How does a binder grip a surface where charged and greasy side chains sit side by side? This site on a DUF3783 domain-containing protein from Phascolarctobacterium mixes glutamates and lysine with nonpolar residues along a helical face, bordered by a strand and a loop. The binder is a nanobody. All structures here are modelled, and every binding effect is predicted from them, not measured.

Target sequence: MVSCALLYNFTGKKAEMTKMVCMMMNIRFKSVGQEDYHQPLGALLGMEDVPLKEAKADNASMAEEMLLLHGFGADKLQKFLTALQRVGVGRIDLKAMLTENNRTWSGLDLYEELCKERDAFKQMEEEKRKQKQQAEDKK

Starting nanobody: QLQLVESGGGLVQAGGSMRLSCAASRNIILLRVGWHRQAPGKQRELVAKILRTSIEYADSVKGRFTISRDNTKNTVYLQMNSLKVEDTAVYYCAAERLMLGKEYWGQGTQVTVSS

Predicted starting complex, target first:
């Protein structure tokens, strides 16, 4: 299986270095322009059973980078993430794997769901911190 | 390795109620857990999903189905009320973490609604 990456909202040096790591590791990649944010993930990856949709003219946007990965084994994924860190790409919070459930989602759908997941995780960590502090205050 | 086991399916008359359970082999509190269904000859579709307090339902089941979770038992439930013949399907439990996570699926449980 060929490892693939879709790069959303990457610009400047971060984009260049991420693409360089992809090339060094034989990862096929595609920079997804704003005009394609409504396209299904599987369609942008060339899956024949996921057709491209008609273009949608709007001002859809993302506030940060998003990286969609497909065809990575666990070892290659870890090496890829390590390589990004070593070359100094910087922080990429929103990273996902293609799944049977999300392959028909648009990039914008995935972006919104990843943001929800990050917020839920932050809220849970804050609740754990408050509960630990309350328990210690009662000693 | 996360395992999901569905239970609670069976035969029910239209207008009746049924509760499905999805038991997980480990803690699922940070996972998006959902119910999907596949009727004969159709694509599998999302029925309901839950991530912490965020809940989403398919339009076809809003007001009739309720998803909930019991984190002490690592179990997610689907309460199905006012069942219709078109709700007949194999129902699957799924759990996922989108941020470089994996997708986990149960084996499915048959729900048959007779008129």
């Amino acid at each position: 299986m060929v490892s693939c990456a879709l790069l959303y909202n990457f610009t400047g040096k971060k984009a260049e270095m991420t693409k360089m790591v992809c090339m060094m590791m034989n990862i096929r990649f595609k920079s997804v322009g704003q005009e394609d944010y409504h396209q299904p993930l599987g369609a942008l990856l060339g899956m024949e059973d996921v057709p491209l949709k008609e273009a949608k003219a709007d001002n859809a946007s993302m506030a940060e980078e998003m990286l969609l990965l497909h065809g990575f084994g666990a070892d290659k994924l870890q090496k890829f993430l390590t390589a990004l860190q070593r070359v100094g790409v910087g922080r990429i919070d929103l990273k996902a794997m293609l799944t049977e459930n999300n392959r028909t989602w648009s990039g914008l759908d995935l972006y919104e769901e990843l943001c929800k997941e990050r917020d839920a995780f932050k809220q849970m960590e804050e609740e754990k911190r408050k509960q630990k502090q309350q328990a210690e205050d009662k000693k | 390795q996360l395992q999901l086991v569905e239970s609670g399916g069976g035969l029910v008359q239209a207008g009746g109620s049924m509760r499905l359970s999805c038991a997980a082999s480990r803690n699922i509190i940070l996972l998006r857990v959902g119910w999907h269904r596949q009727a004969p000859g159709k694509q599998r579709e999302l029925v309901a999903k839950i991530l912490r307090t965020s809940i989403e339902y398919a339009d076809s089941v809003k007001g009739r189905f309720t998803i909930s979770r019991d984190n002490t038992k690592n179990t997610v439930y689907l309460q199905m009320n006012s069942l219709k013949v078109e709700d007949t399907a194999v129902y699957y439990c799924a759990a996922e973490r989108l941020m470089l996570g994996k997708e986990y699926w149960g084996q499915g449980t048959q729900v048959t609604v007779s008129s």

Numbering runs sequentially along each chain, and residues belong to the nanobody unless marked as the target's.

## Position 98

Does Leu98 to Arg improve predicted binding?

Result: No, it makes it worse. In CDR3, Leu98 rests against target Trp105, Glu113 and Leu114. Arginine yields no reliable pose, probably because this largely nonpolar spot accommodates a charge poorly. The starting design remains the current lead.

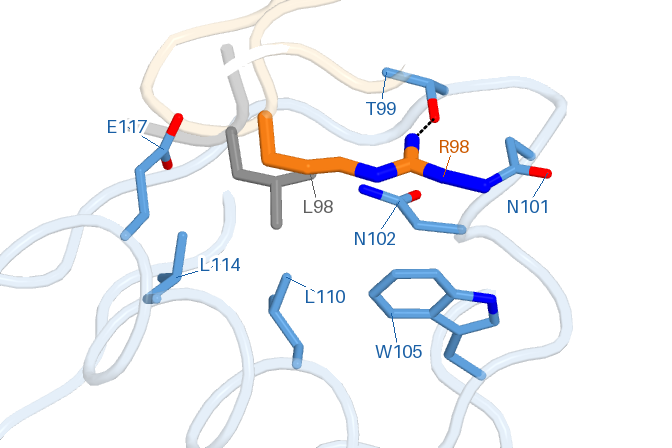
Leu98 to Arg near target Trp105, Leu110 and Leu114, with the old side chain gray, the new one orange and target residues blue. Only one of the repeated predictions is pictured each time, with dashes for its possible hydrogen bonds; the discussion ignores those that don't recur across predictions.

## Positions 98 and 103

Do Leu98 to Trp and Glu103 to Ser affect predicted binding at all?

Result: Yes, they weaken it. The variant cannot be placed with confidence. Tryptophan may be too bulky, while serine may not reach target Thr99 and the Glu100 backbone, which Glu103 contacts. Neither substitution is tested alone, and both are dropped.

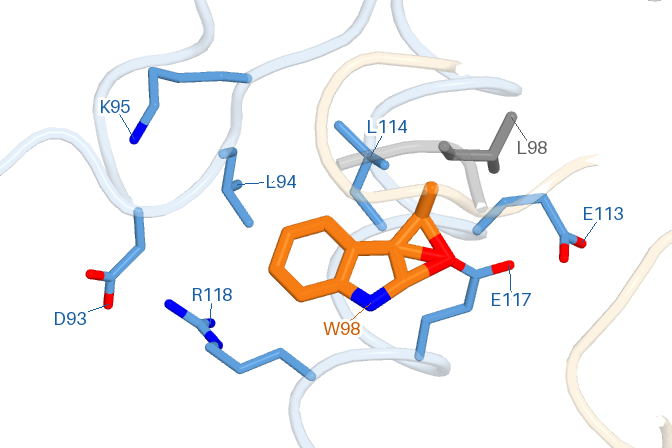
Leu98 to Trp near target Glu113, Leu114 and Glu117.

## Position 99

Is the nanobody expected to bind better with Met99 to Arg?

Result: Yes, better. This CDR3 residue keeps its backbone hydrogen bond to target Glu117, but stops packing against target Leu114 and Arg118 and approaches the like charges of target Arg91 and Lys95. The gain may arise elsewhere: Arg52 now hydrogen-bonds to target Gln123, and Glu56 pairs with target Lys116. Arg99 is carried forward.

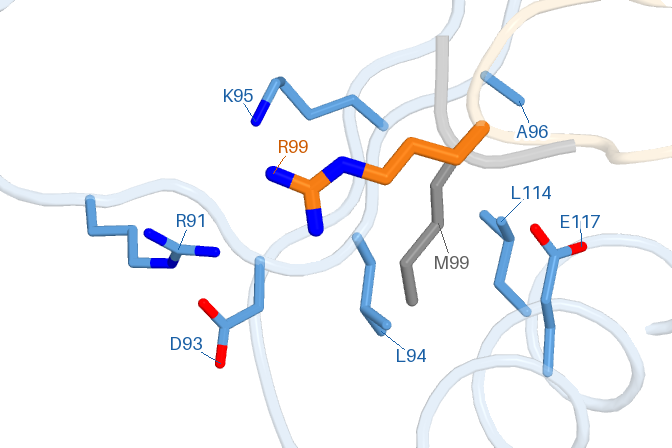
Met99 to Arg near target Arg91, Lys95, Leu114 and Glu117.

## Positions 56 and 97

How do Glu56 to Asp and Arg97 to Leu change predicted binding?

Result: They boost it greatly. In CDR2, Asp56 preserves the salt bridge to target Lys116. In CDR3, Leu97 trades a salt bridge with target Glu117 for packing against it, and still touches target Phe121. Arg99 also reaches that ring, and Leu30 meets target Ala120. Better nonpolar packing is plausible, though this variant cannot separate the substitutions. Both are kept.

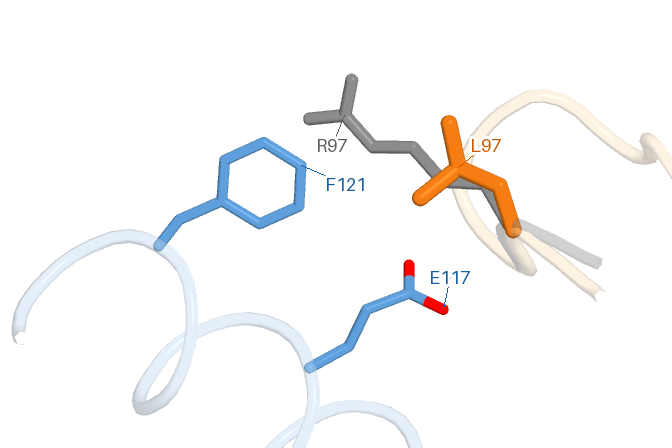
Arg97 to Leu beside target Glu117 and Phe121.

## Positions 32 and 51

Do Arg32 to His and Leu51 to Tyr hurt or help predicted binding?

Result: It suffers badly, and no dependable pose emerges. Arg32 in CDR1 forms salt bridges with target Glu113 and Glu117, while Leu51 in CDR2 lies against target Lys116, Glu117 and Ala120. Shorter, mostly neutral histidine could lose the bridges, and tyrosine could crowd the helix. Neither is kept.

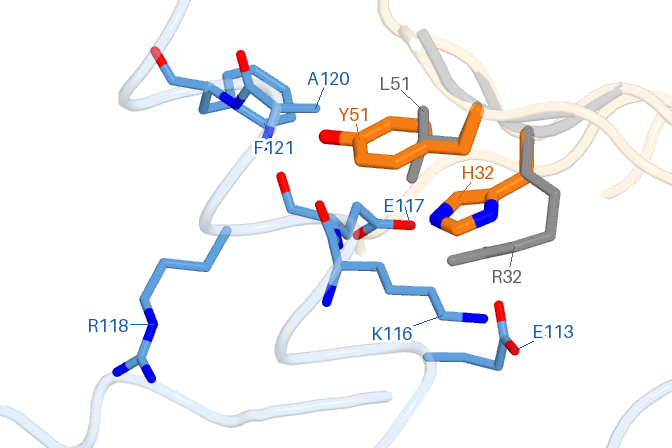
Arg32 to His and Leu51 to Tyr, overlaid on the earlier pose near target Glu113, Lys116, Glu117 and Ala120.

## Position 52

Does Arg52 to Gly improve predicted binding?

Result: No, it is roughly neutral. This CDR2 position loses its hydrogen bond to target Gln123 and salt bridge to target Glu127, and only grazes target Ala120. A new hydrogen bond from Ser54 to target Lys116 may compensate. The current lead keeps Arg52.

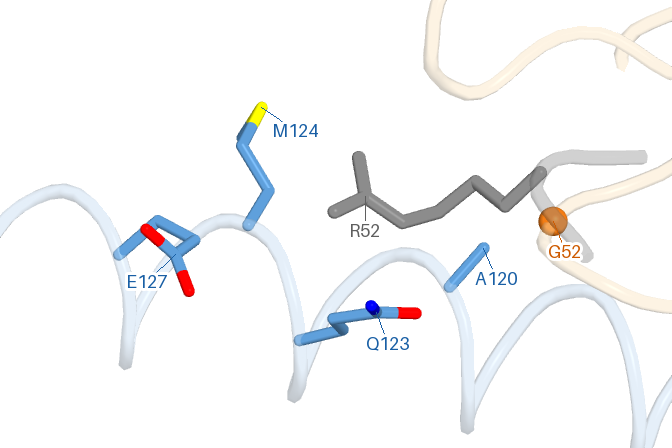
Arg52 to Gly near target Ala120, Gln123 and Glu127.

## Position 51

Does Leu51 to Asn do anything to predicted binding?

Result: Yes, it weakens it sharply, leaving the pose uncertain. Leucine covers target Ala120 and packs along target Lys116 and Glu117. A polar amide of similar size is probably a poor replacement for that hydrocarbon surface. Leu51 stays.

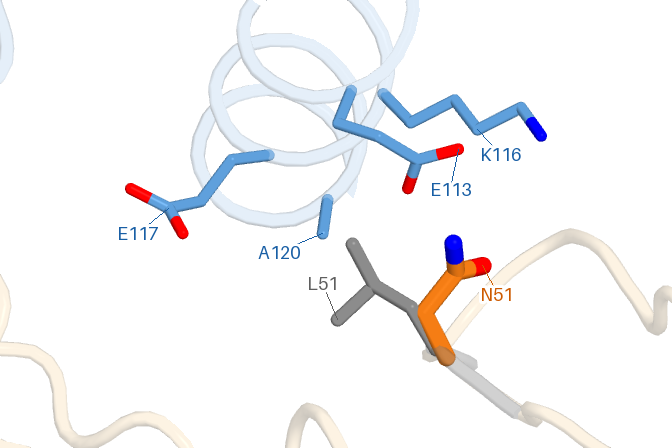
Leu51 to Asn, overlaid on the earlier pose near target Lys116, Glu117 and Ala120.

## Positions 98 and 99

Is modelled binding better with Leu98 to Ile and Arg99 to Gly?

Result: No, much worse. Isoleucine keeps leucine's packing partners but loses the backbone hydrogen bond that the current lead makes to target Met97. Glycine gives up contact with target Phe121 and may loosen the loop. Either could be responsible, and both are dropped.

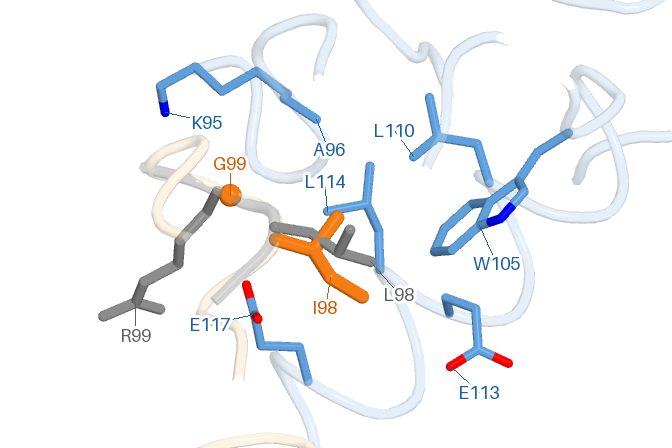
Leu98 to Ile and Arg99 to Gly near target Trp105, Leu114 and Glu117.

## Position 98

How does Leu98 to Asp change predicted binding?

Result: It erodes it severely, with no trustworthy pose. A short carboxylate would be costly to bury where leucine meets target Trp105 and Leu114. Both charges fare poorly here, suggesting a need for a nonpolar side chain. Leu98 stays.

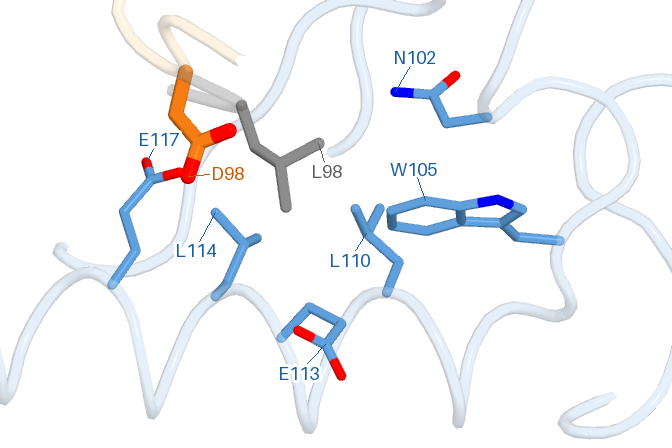
Leu98 to Asp, overlaid on the earlier pose near target Trp105, Leu110 and Leu114.

## Positions 56 and 99

Do Asp56 to Tyr and Arg99 to Gln hurt or help predicted binding?

Result: It suffers greatly. Tyrosine cannot replace the salt bridge to target Lys116, and glutamine may not match arginine's packing against target Phe121. Without a reliable pose, the cause stays open. The current lead is unchanged.

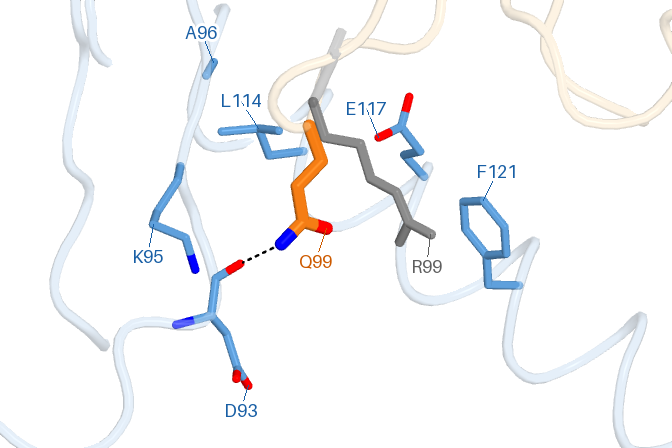
Arg99 to Gln near target Lys95, Glu117 and Phe121.

## Position 99

Does Arg99 to Leu improve predicted binding?

Result: No, it makes it far worse. The backbone hydrogen bond to target Glu117 survives, but the side chain contacts target Lys95 instead of target Phe121. Since methionine also trails arginine, hydrophobicity alone seems insufficient here. Arg99 stays.

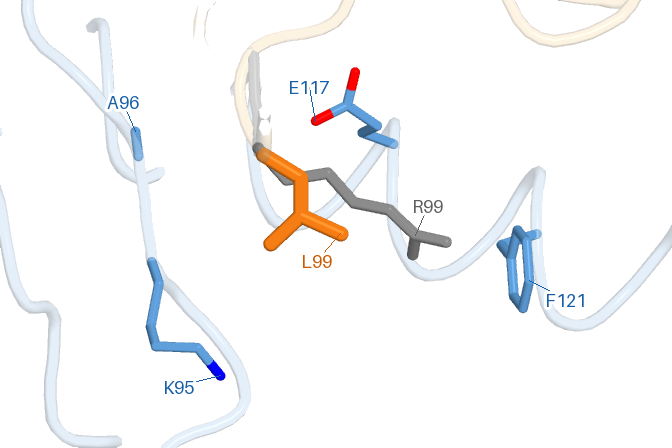
Arg99 to Leu near target Lys95, Glu117 and Phe121.

## Position 102

Does Lys102 to Leu affect predicted binding at all?

Result: Yes, it strengthens it. Neither side chain at this CDR3 position touches the target consistently, so the effect is presumably indirect, perhaps through loop shape. Elsewhere, Ser54 gains a hydrogen bond to target Lys116, and Arg99 a salt bridge to target Glu117. Leu102 joins the current lead.

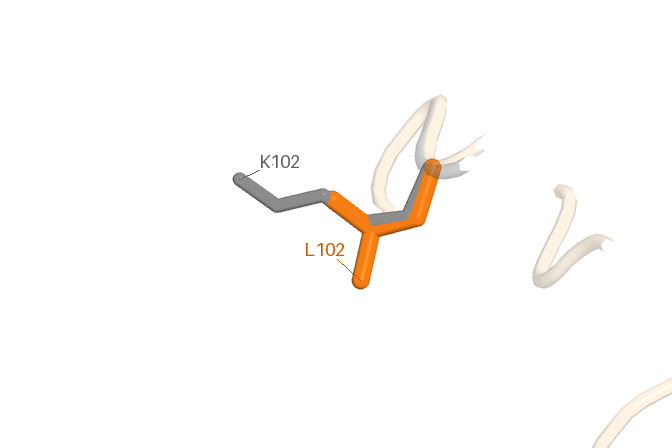
Lys102 to Leu, with no target residue close enough to draw.

## Position 101

Is the nanobody expected to bind better with Gly101 to Arg?

Result: No, far worse. This CDR3 glycine only brushes target Met97 and Thr99. Arginine presses against that methionine, while Leu98 loses its backbone hydrogen bond to it. The new Ser54 hydrogen bond and Arg99 salt bridge also vanish, suggesting that the added bulk shifts the loop. Gly101 stays.

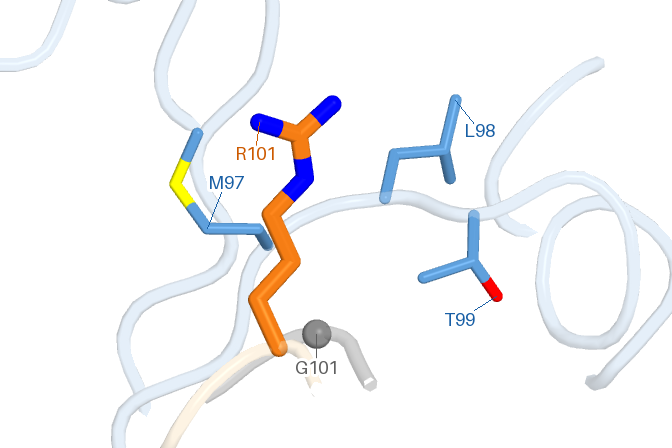
Gly101 to Arg beside the target's Met97, Leu98 and Thr99.

## Position 32

How does Arg32 to Gln change predicted binding?

Result: It erodes it. Arginine pairs with target Glu113 and Glu117 and hydrogen-bonds to the former's backbone. Neutral glutamine scarcely reaches target Glu113, so both length and charge probably matter. Arg32 stays.

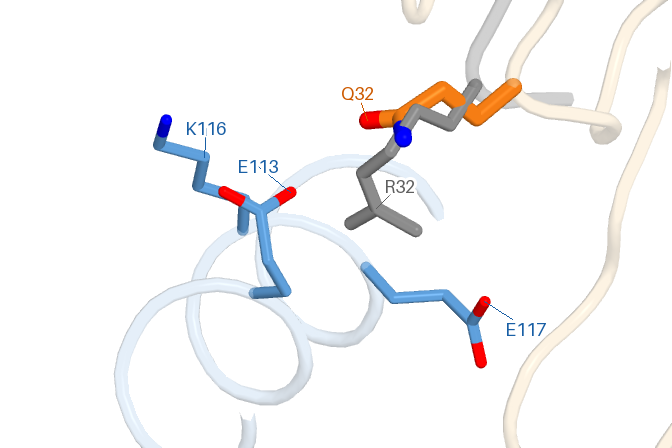
Arg32 to Gln near target Glu113, Lys116 and Glu117.

## Position 97

Does Leu97 to Arg hurt or help predicted binding?

Result: It suffers. Restoring arginine keeps packing against target Glu117 but loses target Phe121. Arg99 also leaves that ring, loses its salt bridge and nears the positive target Arg91 and Lys95. Leucine thus contributes in its own right, perhaps by positioning Arg99, and is retained.

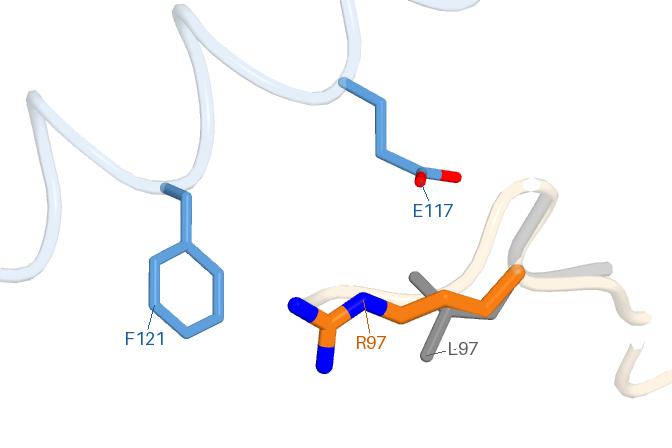
Leu97 to Arg beside target Glu117 and Phe121.

## What does this target want from a binder?

The best design overall carries Glu56 to Asp, Arg97 to Leu, Met99 to Arg and Lys102 to Leu. It has a confidently modelled interface and is predicted to bind far better than the start.

Final sequence: QLQLVESGGGLVQAGGSMRLSCAASRNIILLRVGWHRQAPGKQRELVAKILRTSIDYADSVKGRFTISRDNTKNTVYLQMNSLKVEDTAVYYCAAELLRLGLEYWGQGTQVTVSS

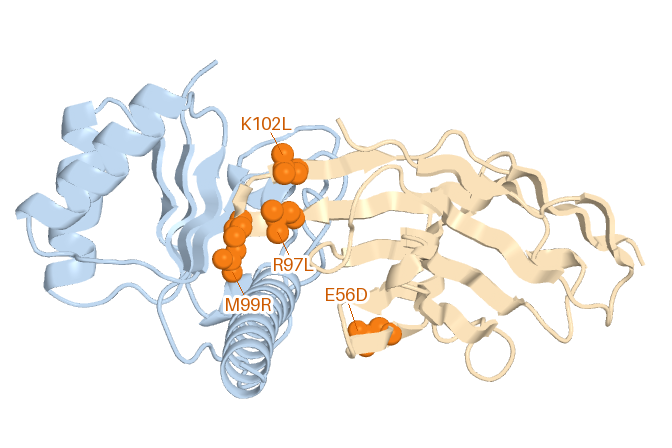
The final complex, with the target pale blue, the nanobody pale orange and side chains that differ from the start as orange spheres.

The predictions favor leucine at three contact points: position 98 against target Trp105, Leu110 and Leu114, position 97 against target Phe121, and position 51 against target Ala120 and its helical neighbors. Around these, they favor arginine at 32 for target Glu113 and Glu117, and at 99 for target Glu117 and Phe121. An acid at 56 pairs with target Lys116, though its separate contribution is untested. Within CDR3, glycine is preferred to arginine at 101 and leucine to lysine at 102, possibly through their effects on loop shape.

Not every salt bridge is essential, since Arg52 can go with little predicted change. What the predictions disfavor is charge at 98, a polar amide at 51, loss of arginine at 32 or 99, and bulk at 101 that disturbs the backbone pairing with target Met97.